The antibody Fv covered a largely helical surface of exodeoxyribonuclease VIII from Pseudomonadota, where exposed hydrophobic side chains lay beside several acidic ones. All complexes here were computer models, and the outcomes drawn from them were predictions rather than measurements.

Target sequence: MKNKAVRQYHLADHRNRVEAAINSLPNPGDPEAAESFAKAEGVLNTAKRYLGDELYDQFRITLDDMKPEYVG

Starting design: VH: EVQLVQSGAEVKKPGSSVKVSCKASGGTFSTKSVSWVRQAPGQGLEWMGVIYAKYGKANYAQKFQGRVTITADESTSTAYMELSSLRSEDTAVYYCARKGKPEEGKRKQTYWGQGTLVTVSS VL: NFMLTQPHSVSESPGKTVTISCTRSSGQFSGKFIQWYQQRPGSAPTTVIYDGSQRSSGVPDRFSGSIDSSSNSASLTISGLKTEDEADYYCQSFDIFGLTWVFGGGTKLTVL

Predicted starting complex, target first:
């Protein structure tokens, strides 16, 4: 019971952290765009063990689609 | 100039299937992400699904799950949408759409195909 | 997982200003995923605003987009209205959890 509730809390917490990092990215042309994108990738990487494969993949695809505009 | 060129209009009977194609014309086409959107007469835009060709992953709107298949052929820069078990309410203009890439000079602006009218009648 | 709600129609006189709203039903609203499309009868949609506030190439500066996080909404504002602005306008966003596009229901703009 407590372990399931703790896992659900961590899932929700890390999902929210990843979403916030993506939503808070600056415009691709801004001076800190590439660094901010790398930090968002870091947030996702840290979240991987809590999100499960499907949700991680959805976020990964989103970031990969955005990446050419930020790092390129 | 990059354009998305779709296959021609089709008239179909209920219960049949239709497969619409969408190919880049006039330049390099990216099939990284291609969405399909339809519009019934007098109605709004309705998203059907997307293909992420690089990852071989398609996602569909729940309404079309089980009836729609979206695929891409990177070698020909062509995406496809197949809708099965057609009904009269599937009569619509079907569009393909994708976002521009930074190197195309129109980043994040959406390229739309010209549309393909599919009429389902008995 | 969310819906986008637009007014069904708006109208205003030439030379005046109109604002079309797009309200997200749930979750955090992000301008990065907000597109606005213009569609004239018989034509495919075209992008007028991307990333919530950026004008597409060739779009006049009288078109502007904004985000209001307190009301969880986006707005398309058209000033100096011209008769050529008569069209249907759609907002669209992206649901990163499902990798899905979400369209608003569309707004018919009439210039009288």
């Amino acid at each position: 019971m407590k372990n399931k509730a703790v896992r659900q809390y961590h899932l929700a917490d890390h999902r929210n952290r990843v979403e916030a990092a993506i939503n808070s990215l600056p415009n691709p042309g801004d001076p800190e765009a590439a660094e901010s994108f790398a930090k968002a990738e870091g947030v996702l990487n840290t979240a991987k063990r809590y999100l499960g494969d499907e949700l991680y993949d959805q976020f990964r695809i989103t970031l990969d689609d955005m990446k050419p505009e930020y790092v390129g | 100039e990059v354009q998305l060129v779709q296959s021609g209009a089709e008239v179909k009977k209920p219960g049949s299937s239709v497969k619409v194609s969408c190919k880049a014309s006039g330049g390099t086409f990216s099939t990284k992400s291609v969405s399909w959107v339809r519009q019934a007469p007098g109605q709004g835009l309705e998203w059907m699904g997307v293909i992420y060709a690089k990852y071989g992953k398609a996602n569909y709107a729940q309404k079309f799950q089980g009836r729609v298949t979206i695929t891409a052929d990177e070698s020909t820069s062509t995406a496809y949408m197949e809708l099965s078990s057609l009904r009269s309410e599937d009569t619509a203009v079907y569009y393909c759409a994708r976002k521009g890439k930074p190197e195309e000079g129109k980043r994040k602006q959406t390229y739309w195909g010209q549309g393909t009218l599919v009429t389902v009648s008995s | 997982n969310f819906m986008l709600t637009q007014p069904h129609s708006v109208s205003e006189s030439p030379g005046k200003t109109v604002t079309i709203s797009c309200t997200r039903s749930s979750g955090q609203f992000s301008g990065k995923f907000i597109q606005w499309y213009q569609q004239r009868p018989g034509s495919a949609p075209t992008t007028v605003i991307y990333d919530g506030s950026q004008r597409s190439s060739g779009v006049p500066d009288r078109f502007s987009g904004s985000i209001d996080s307190s009301s969880n909404s986006a707005s398309l504002t058209i000033s100096g209205l011209k008769t050529e602005d008569e069209a249907d306008y759609y907002c669209q966003s992206f649901d990163i959890f499902g990798l899905t596009w979400v369209f608003g229901g569309g707004t018919k703009l009439t210039v009288l």

Binder residues are marked HC (heavy chain) or LC (light chain), and numbering runs sequentially along each chain, not by an antibody scheme. Initially, the LC loops lay against the target from R15 to L25 and from L55 to T62, while the HC loops reached target I61, D64 and E69. Each trial was compared with the reference, the best design up to that point, beginning with the starting design.

## Trial 1: HC K32R

HC K32, in CDR-H1, only grazed target D65. Its replacement with arginine was computed to be neutral and was not kept. The arginine hydrogen-bonded to the target D65 backbone and formed a salt bridge with target E69. HC R107 also gained a bridge to E69 while HC K108 lost one, so the charge pairing may have been redistributed more than strengthened.

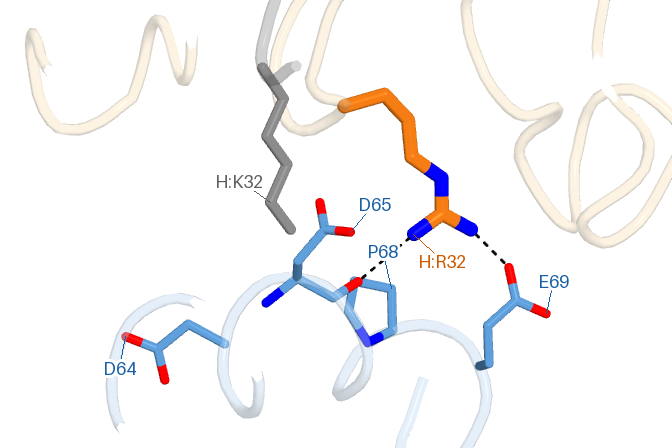
HC K32R near target D64, D65, P68 and E69, with the old side chain gray, the new one orange and target residues blue. Throughout, dashed lines are the polar contacts of just the one model drawn; the discussion ignores those that don't recur across predictions.

## Trial 2: HC P102K and LC F33K

Lysines replaced HC P102, which rested on target E69 from CDR-H3, and LC F33, which met target I22 from CDR-L1. The pair was computed to be strongly unfavorable, and the reference stood. No reliable binding arrangement emerged. Loosening the proline's loop or putting a charge against isoleucine could each have been responsible.

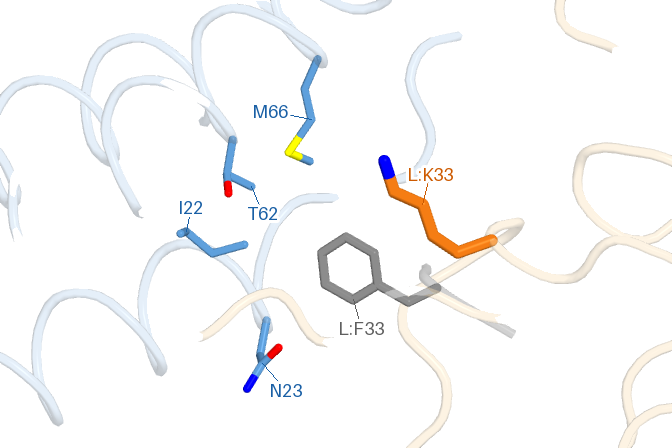
LC F33K with target I22, N23, T62 and M66.

## Trial 3: LC Q54L and LC F94Q

LC Q54 in CDR-L2 had no consistent target contact, and LC F94 in CDR-L3 just brushed target T62. Changing them to leucine and glutamine, respectively, was computed to be unfavorable, so both were dropped. The variant could not be placed with confidence, and the sparse original contacts did not explain the result.

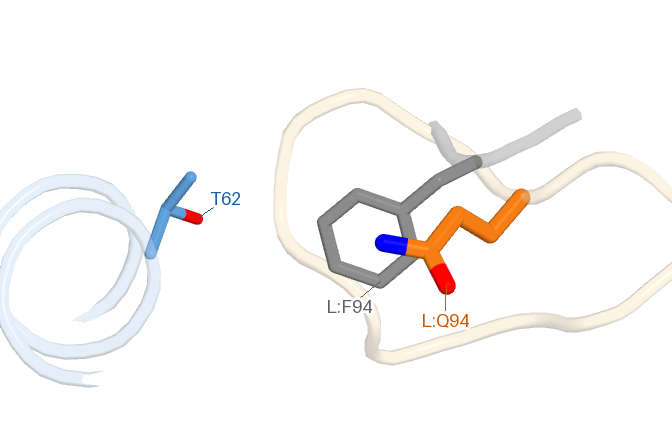
LC F94Q beside target T62.

## Trial 4: HC K57W

Tryptophan replaced HC K57, a CDR-H2 residue lying against target I61. This was computed to be unfavorable, and lysine stayed. The modeled complex was too uncertain to give new contacts. A rigid indole may have fitted poorly where a slender, flexible chain had shared I61 with HC Y52 and HC Y55.

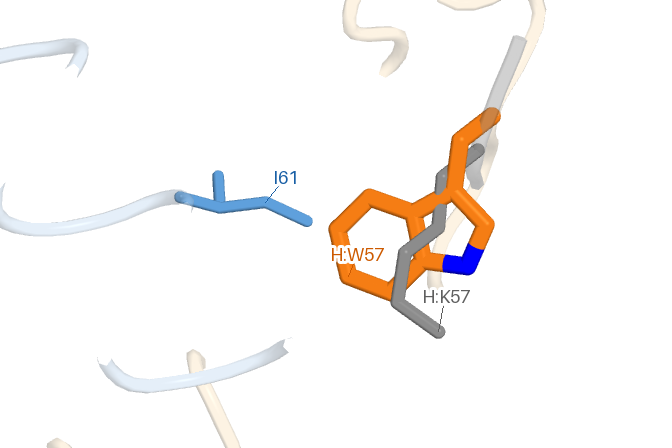
HC K57W near target I61, with the variant superimposed on the earlier design's pose.

## Trial 5: LC S30Y and LC Q54N

LC S30, touching target N23 from CDR-L1, became tyrosine, while LC Q54, without a steady partner, became asparagine. The computed effect was neutral, leaving the reference unchanged. The tyrosine contacted target E19 and N23 and hydrogen-bonded to E19, whereas the asparagine remained unengaged. LC I96 lost target T62 and LC F97 lost target L55, which may have offset the gain.

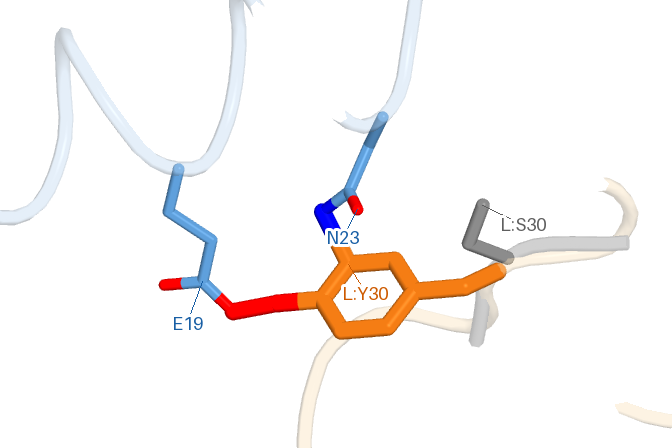
LC S30Y with target E19 and N23.

## Trial 6: HC Y52Q and LC S30N

Glutamine replaced HC Y52, which leaned on target I61 from CDR-H2, and asparagine replaced LC S30 next to target N23. Together they were computed to be highly unfavorable and were discarded. No dependable complex was obtained. Loss of aromatic cover over I61 was a plausible cause, although neither replacement was tested alone.

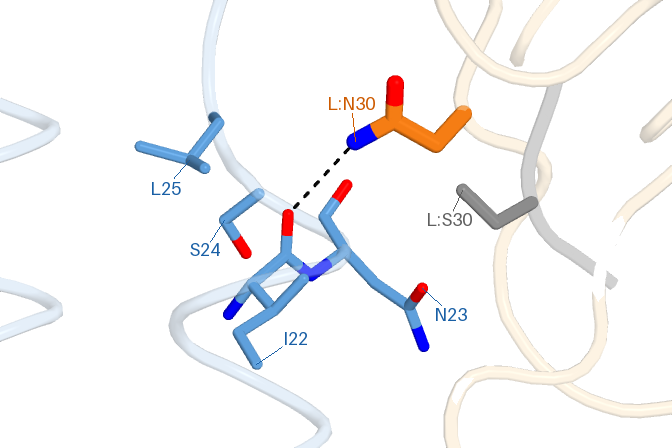
LC S30N alongside target I22, N23, S24 and L25.

## Trial 7: HC E104K

HC E104 in CDR-H3 had no lasting contact with the target. Reversing its charge with lysine was computed to be strongly favorable, and the variant became the reference.

The lysine lay against target V71 and G72, and contacts shifted along the loop. HC P102 moved from target E69 to P68, HC G105 made a backbone-to-backbone hydrogen bond with target E69, and HC R107 reached target P28. HC K108 gave up its packing and salt bridge with E69. Relief of repulsion from this acidic part of the target probably helped the loop settle, with lysine's long hydrocarbon stem suiting the valine.

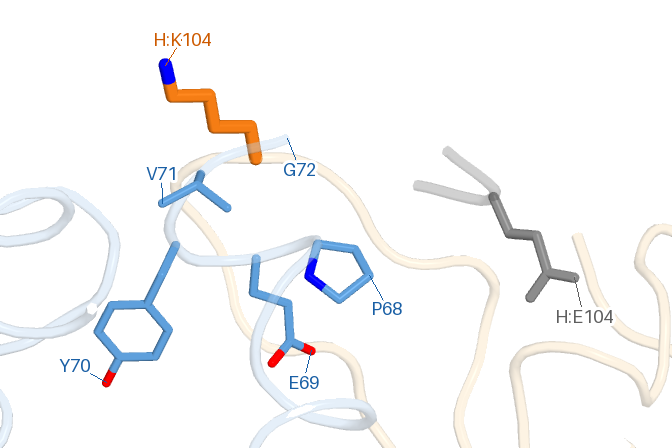
HC E104K with target P68 through G72, the old binder overlaid on the new pose.

## Trial 8: HC K108R

HC K108 in CDR-H3, now only skimming target E69, was changed to arginine. The replacement was computed to be favorable and was carried forward. The arginine formed salt bridges with target D65 and E69, hydrogen-bonded to the D65 backbone, and engaged E69 through packing and its own backbone. HC K32 lost a bridge to D65. The broad guanidinium group likely spanned the two carboxylates better than lysine's single amine could.

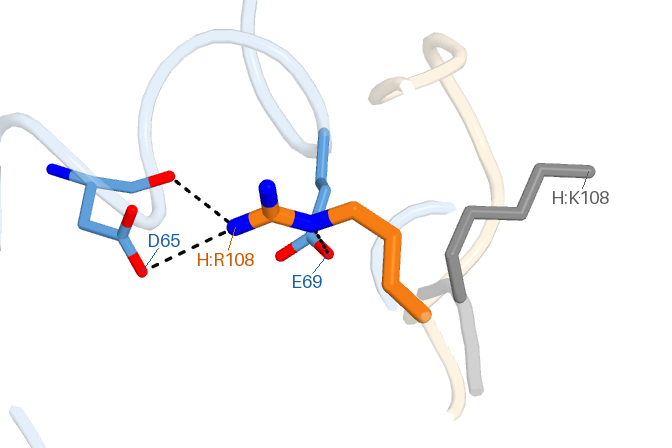
HC K108R with target D65 and E69.

## Trial 9: HC K106Y

Tyrosine took the place of HC K106, a CDR-H3 residue in glancing contact with target P28 and E69. The outcome was computed to be neutral, so lysine was retained. Tyrosine touched the same residues just as lightly, suggesting that neither side chain contributed much.

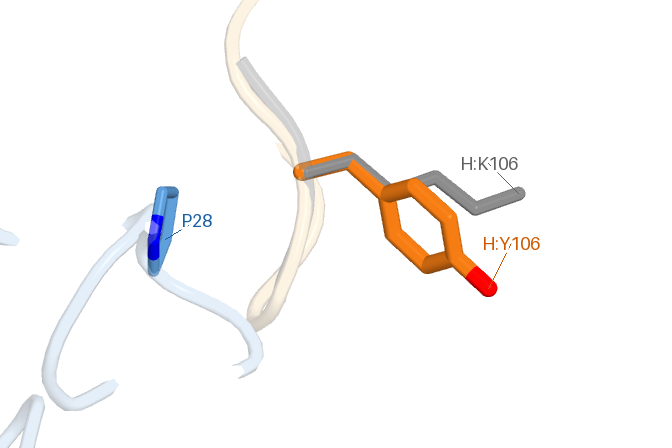
HC K106Y near target P28.

## Trial 10: LC G98Q

LC G98 in CDR-L3 hydrogen-bonded through its backbone to target Q58. Glutamine here was computed to be unfavorable and was not adopted. It made only marginal contact with target R15, and the Q58 bond was gone. LC L99 gained target F59, but LC I96 lost target F59 and T62, and LC F97 lost target L55. The long side chain seemed to have disturbed its neighbors' hydrophobic packing.

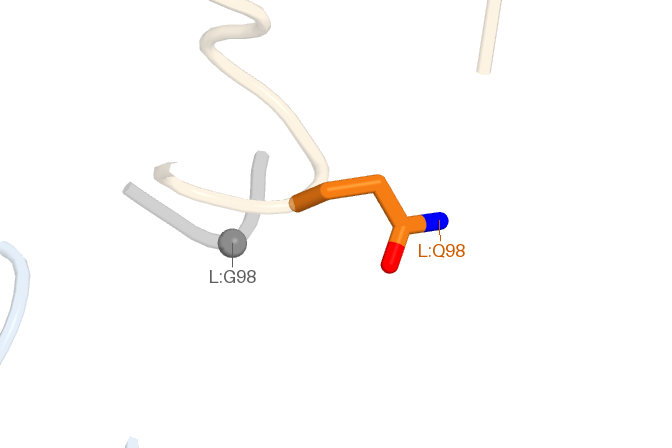
LC G98Q, with the old binder overlaid on the new pose and no target residue near enough to draw.

## Trial 11: HC Y55H and LC G98T

Histidine replaced HC Y55, which sat against target I61 and D64 in CDR-H2, and threonine replaced LC G98, the backbone partner of target Q58. Computed to be favorable, the pair entered the reference. Histidine kept both contacts and added a hydrogen bond to D64. Threonine only grazed Q58, and LC I96 lost target T62. The new bond may have outweighed these losses, with threonine disturbing its loop less than glutamine had, but the two effects were not separated.

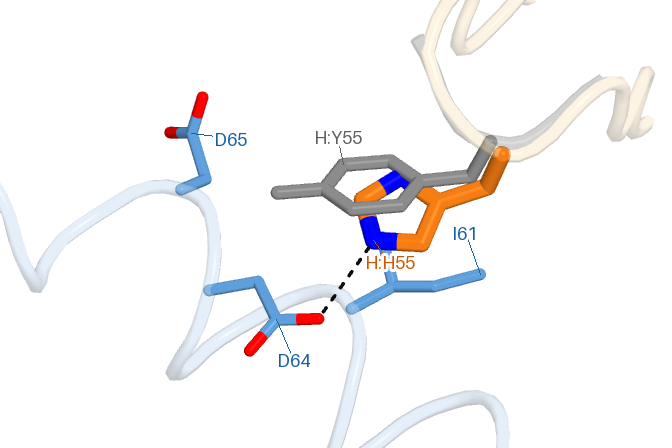
HC Y55H with target I61, D64 and D65.

## Trial 12: LC F97S

LC F97 in CDR-L3 lay across target R15, E19 and F59. Shrinking it to serine was computed to be unfavorable, and phenylalanine remained. Serine offered only a backbone hydrogen bond to R15. Other contacts were reshuffled: LC I96 gained target I22, for example, while losing F59. A small polar group probably could not replace the ring's nonpolar surface.

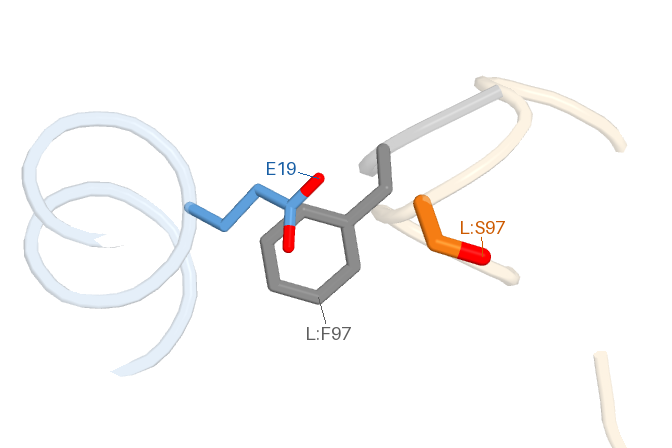
LC F97S near target E19, the old binder superimposed on the new pose.

## Trial 13: HC G105H

HC G105 tied the CDR-H3 backbone to the backbones of target G29 and E69 through hydrogen bonds. Histidine at this position was computed to be unfavorable, and the reference held. The E69 bond survived, but the G29 bond gave way to simple packing. Having no side chain likely let glycine approach both segments closely.

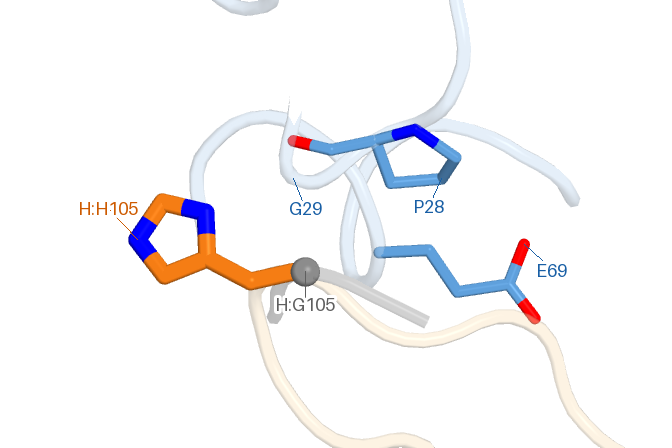
HC G105H with target P28, G29 and E69.

## Trial 14: LC F33Y and LC I96A

LC F33, against target I22 and M66, became tyrosine, and LC I96, against target E19 and F59 in CDR-L3, became alanine. The combination was computed to be neutral and was set aside. Tyrosine preserved the ring's contacts and hydrogen-bonded to the I22 backbone, while alanine touched E19 and I22. Gains here and elsewhere may have been balanced by losses, including packing on F59 and the salt bridge from HC K99 to target D65.

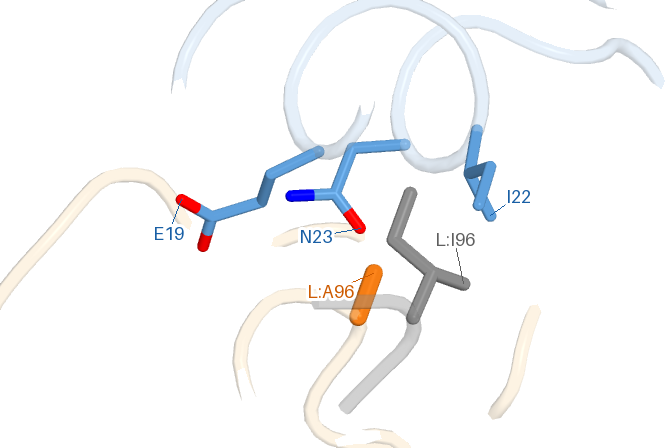
LC I96A with target E19, I22 and N23, the old binder overlaid on the new pose.

## Trial 15: HC E103G

Glycine replaced HC E103, a CDR-H3 residue that scarcely reached target P68 and E69. The change was computed to be strongly unfavorable, so glutamate was kept. Glycine's own contacts were equally faint, but HC K99 lost its bridge to target D65, HC K104 lost target G72, and HC G105 lost its bond to target G29. The glutamate may have supported a loop shape that the more flexible glycine could not hold.

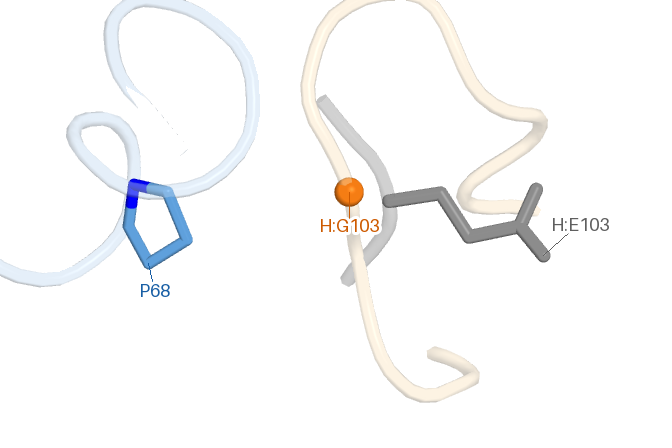
HC E103G beside target P68.

## Trial 16: LC F97L

LC F97, still resting on target R15, E19 and F59, was changed to leucine. This was computed to be neutral, and the reference kept phenylalanine. Leucine retained the same partners, and LC I96 gained target I22. Taken with the serine result, this suggested that hydrophobic bulk mattered here more than aromaticity.

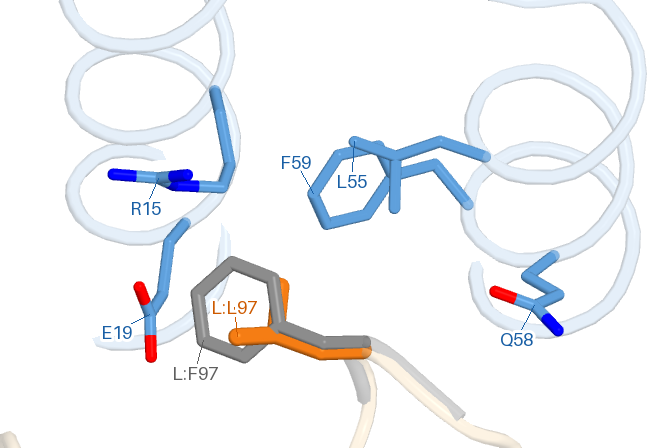
LC F97L among target R15, E19, L55, Q58 and F59.

## The final design and the target's preferences

The best design carried HC Y55H, HC E104K, HC K108R and LC G98T, and was computed to be far more favorable than the start, with a confidently modeled interface.

Final design: VH: EVQLVQSGAEVKKPGSSVKVSCKASGGTFSTKSVSWVRQAPGQGLEWMGVIYAKHGKANYAQKFQGRVTITADESTSTAYMELSSLRSEDTAVYYCARKGKPEKGKRRQTYWGQGTLVTVSS VL: NFMLTQPHSVSESPGKTVTISCTRSSGQFSGKFIQWYQQRPGSAPTTVIYDGSQRSSGVPDRFSGSIDSSSNSASLTISGLKTEDEADYYCQSFDIFTLTWVFGGGTKLTVL

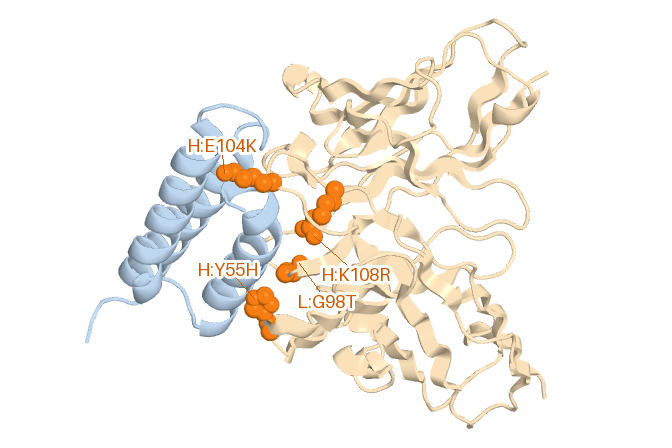
The whole final complex, with the target pale blue, the binder pale orange and side chains differing from the start as orange spheres.

The predictions favored a positively charged CDR-H3 against the target's acidic end: lysine at HC 104 over target V71 and G72, and arginine at HC 108 spanning target D65 and E69, supported by HC K99 and HC R107. Loop shape appeared to matter alongside charge, since HC E103 was preferred to glycine and HC G105 to histidine.

On the helices, the models favored nonpolar cover. HC Y52, HC H55, HC K57 and LC L99 surrounded target I61, with the histidine also bonding to target D64. An aromatic ring at LC 33 covered target I22 and M66, and a large hydrophobic residue at LC 97 met target F59. Polar LC Q28, S30 and K32 lined the edge at target N23.

The predictions argued against tryptophan at HC 57, serine at LC 97 and glutamine at LC 98. Replacing the rings at HC 52, HC 102, LC 33 or LC 94 with polar side chains also looked risky, though that evidence came only from paired replacements.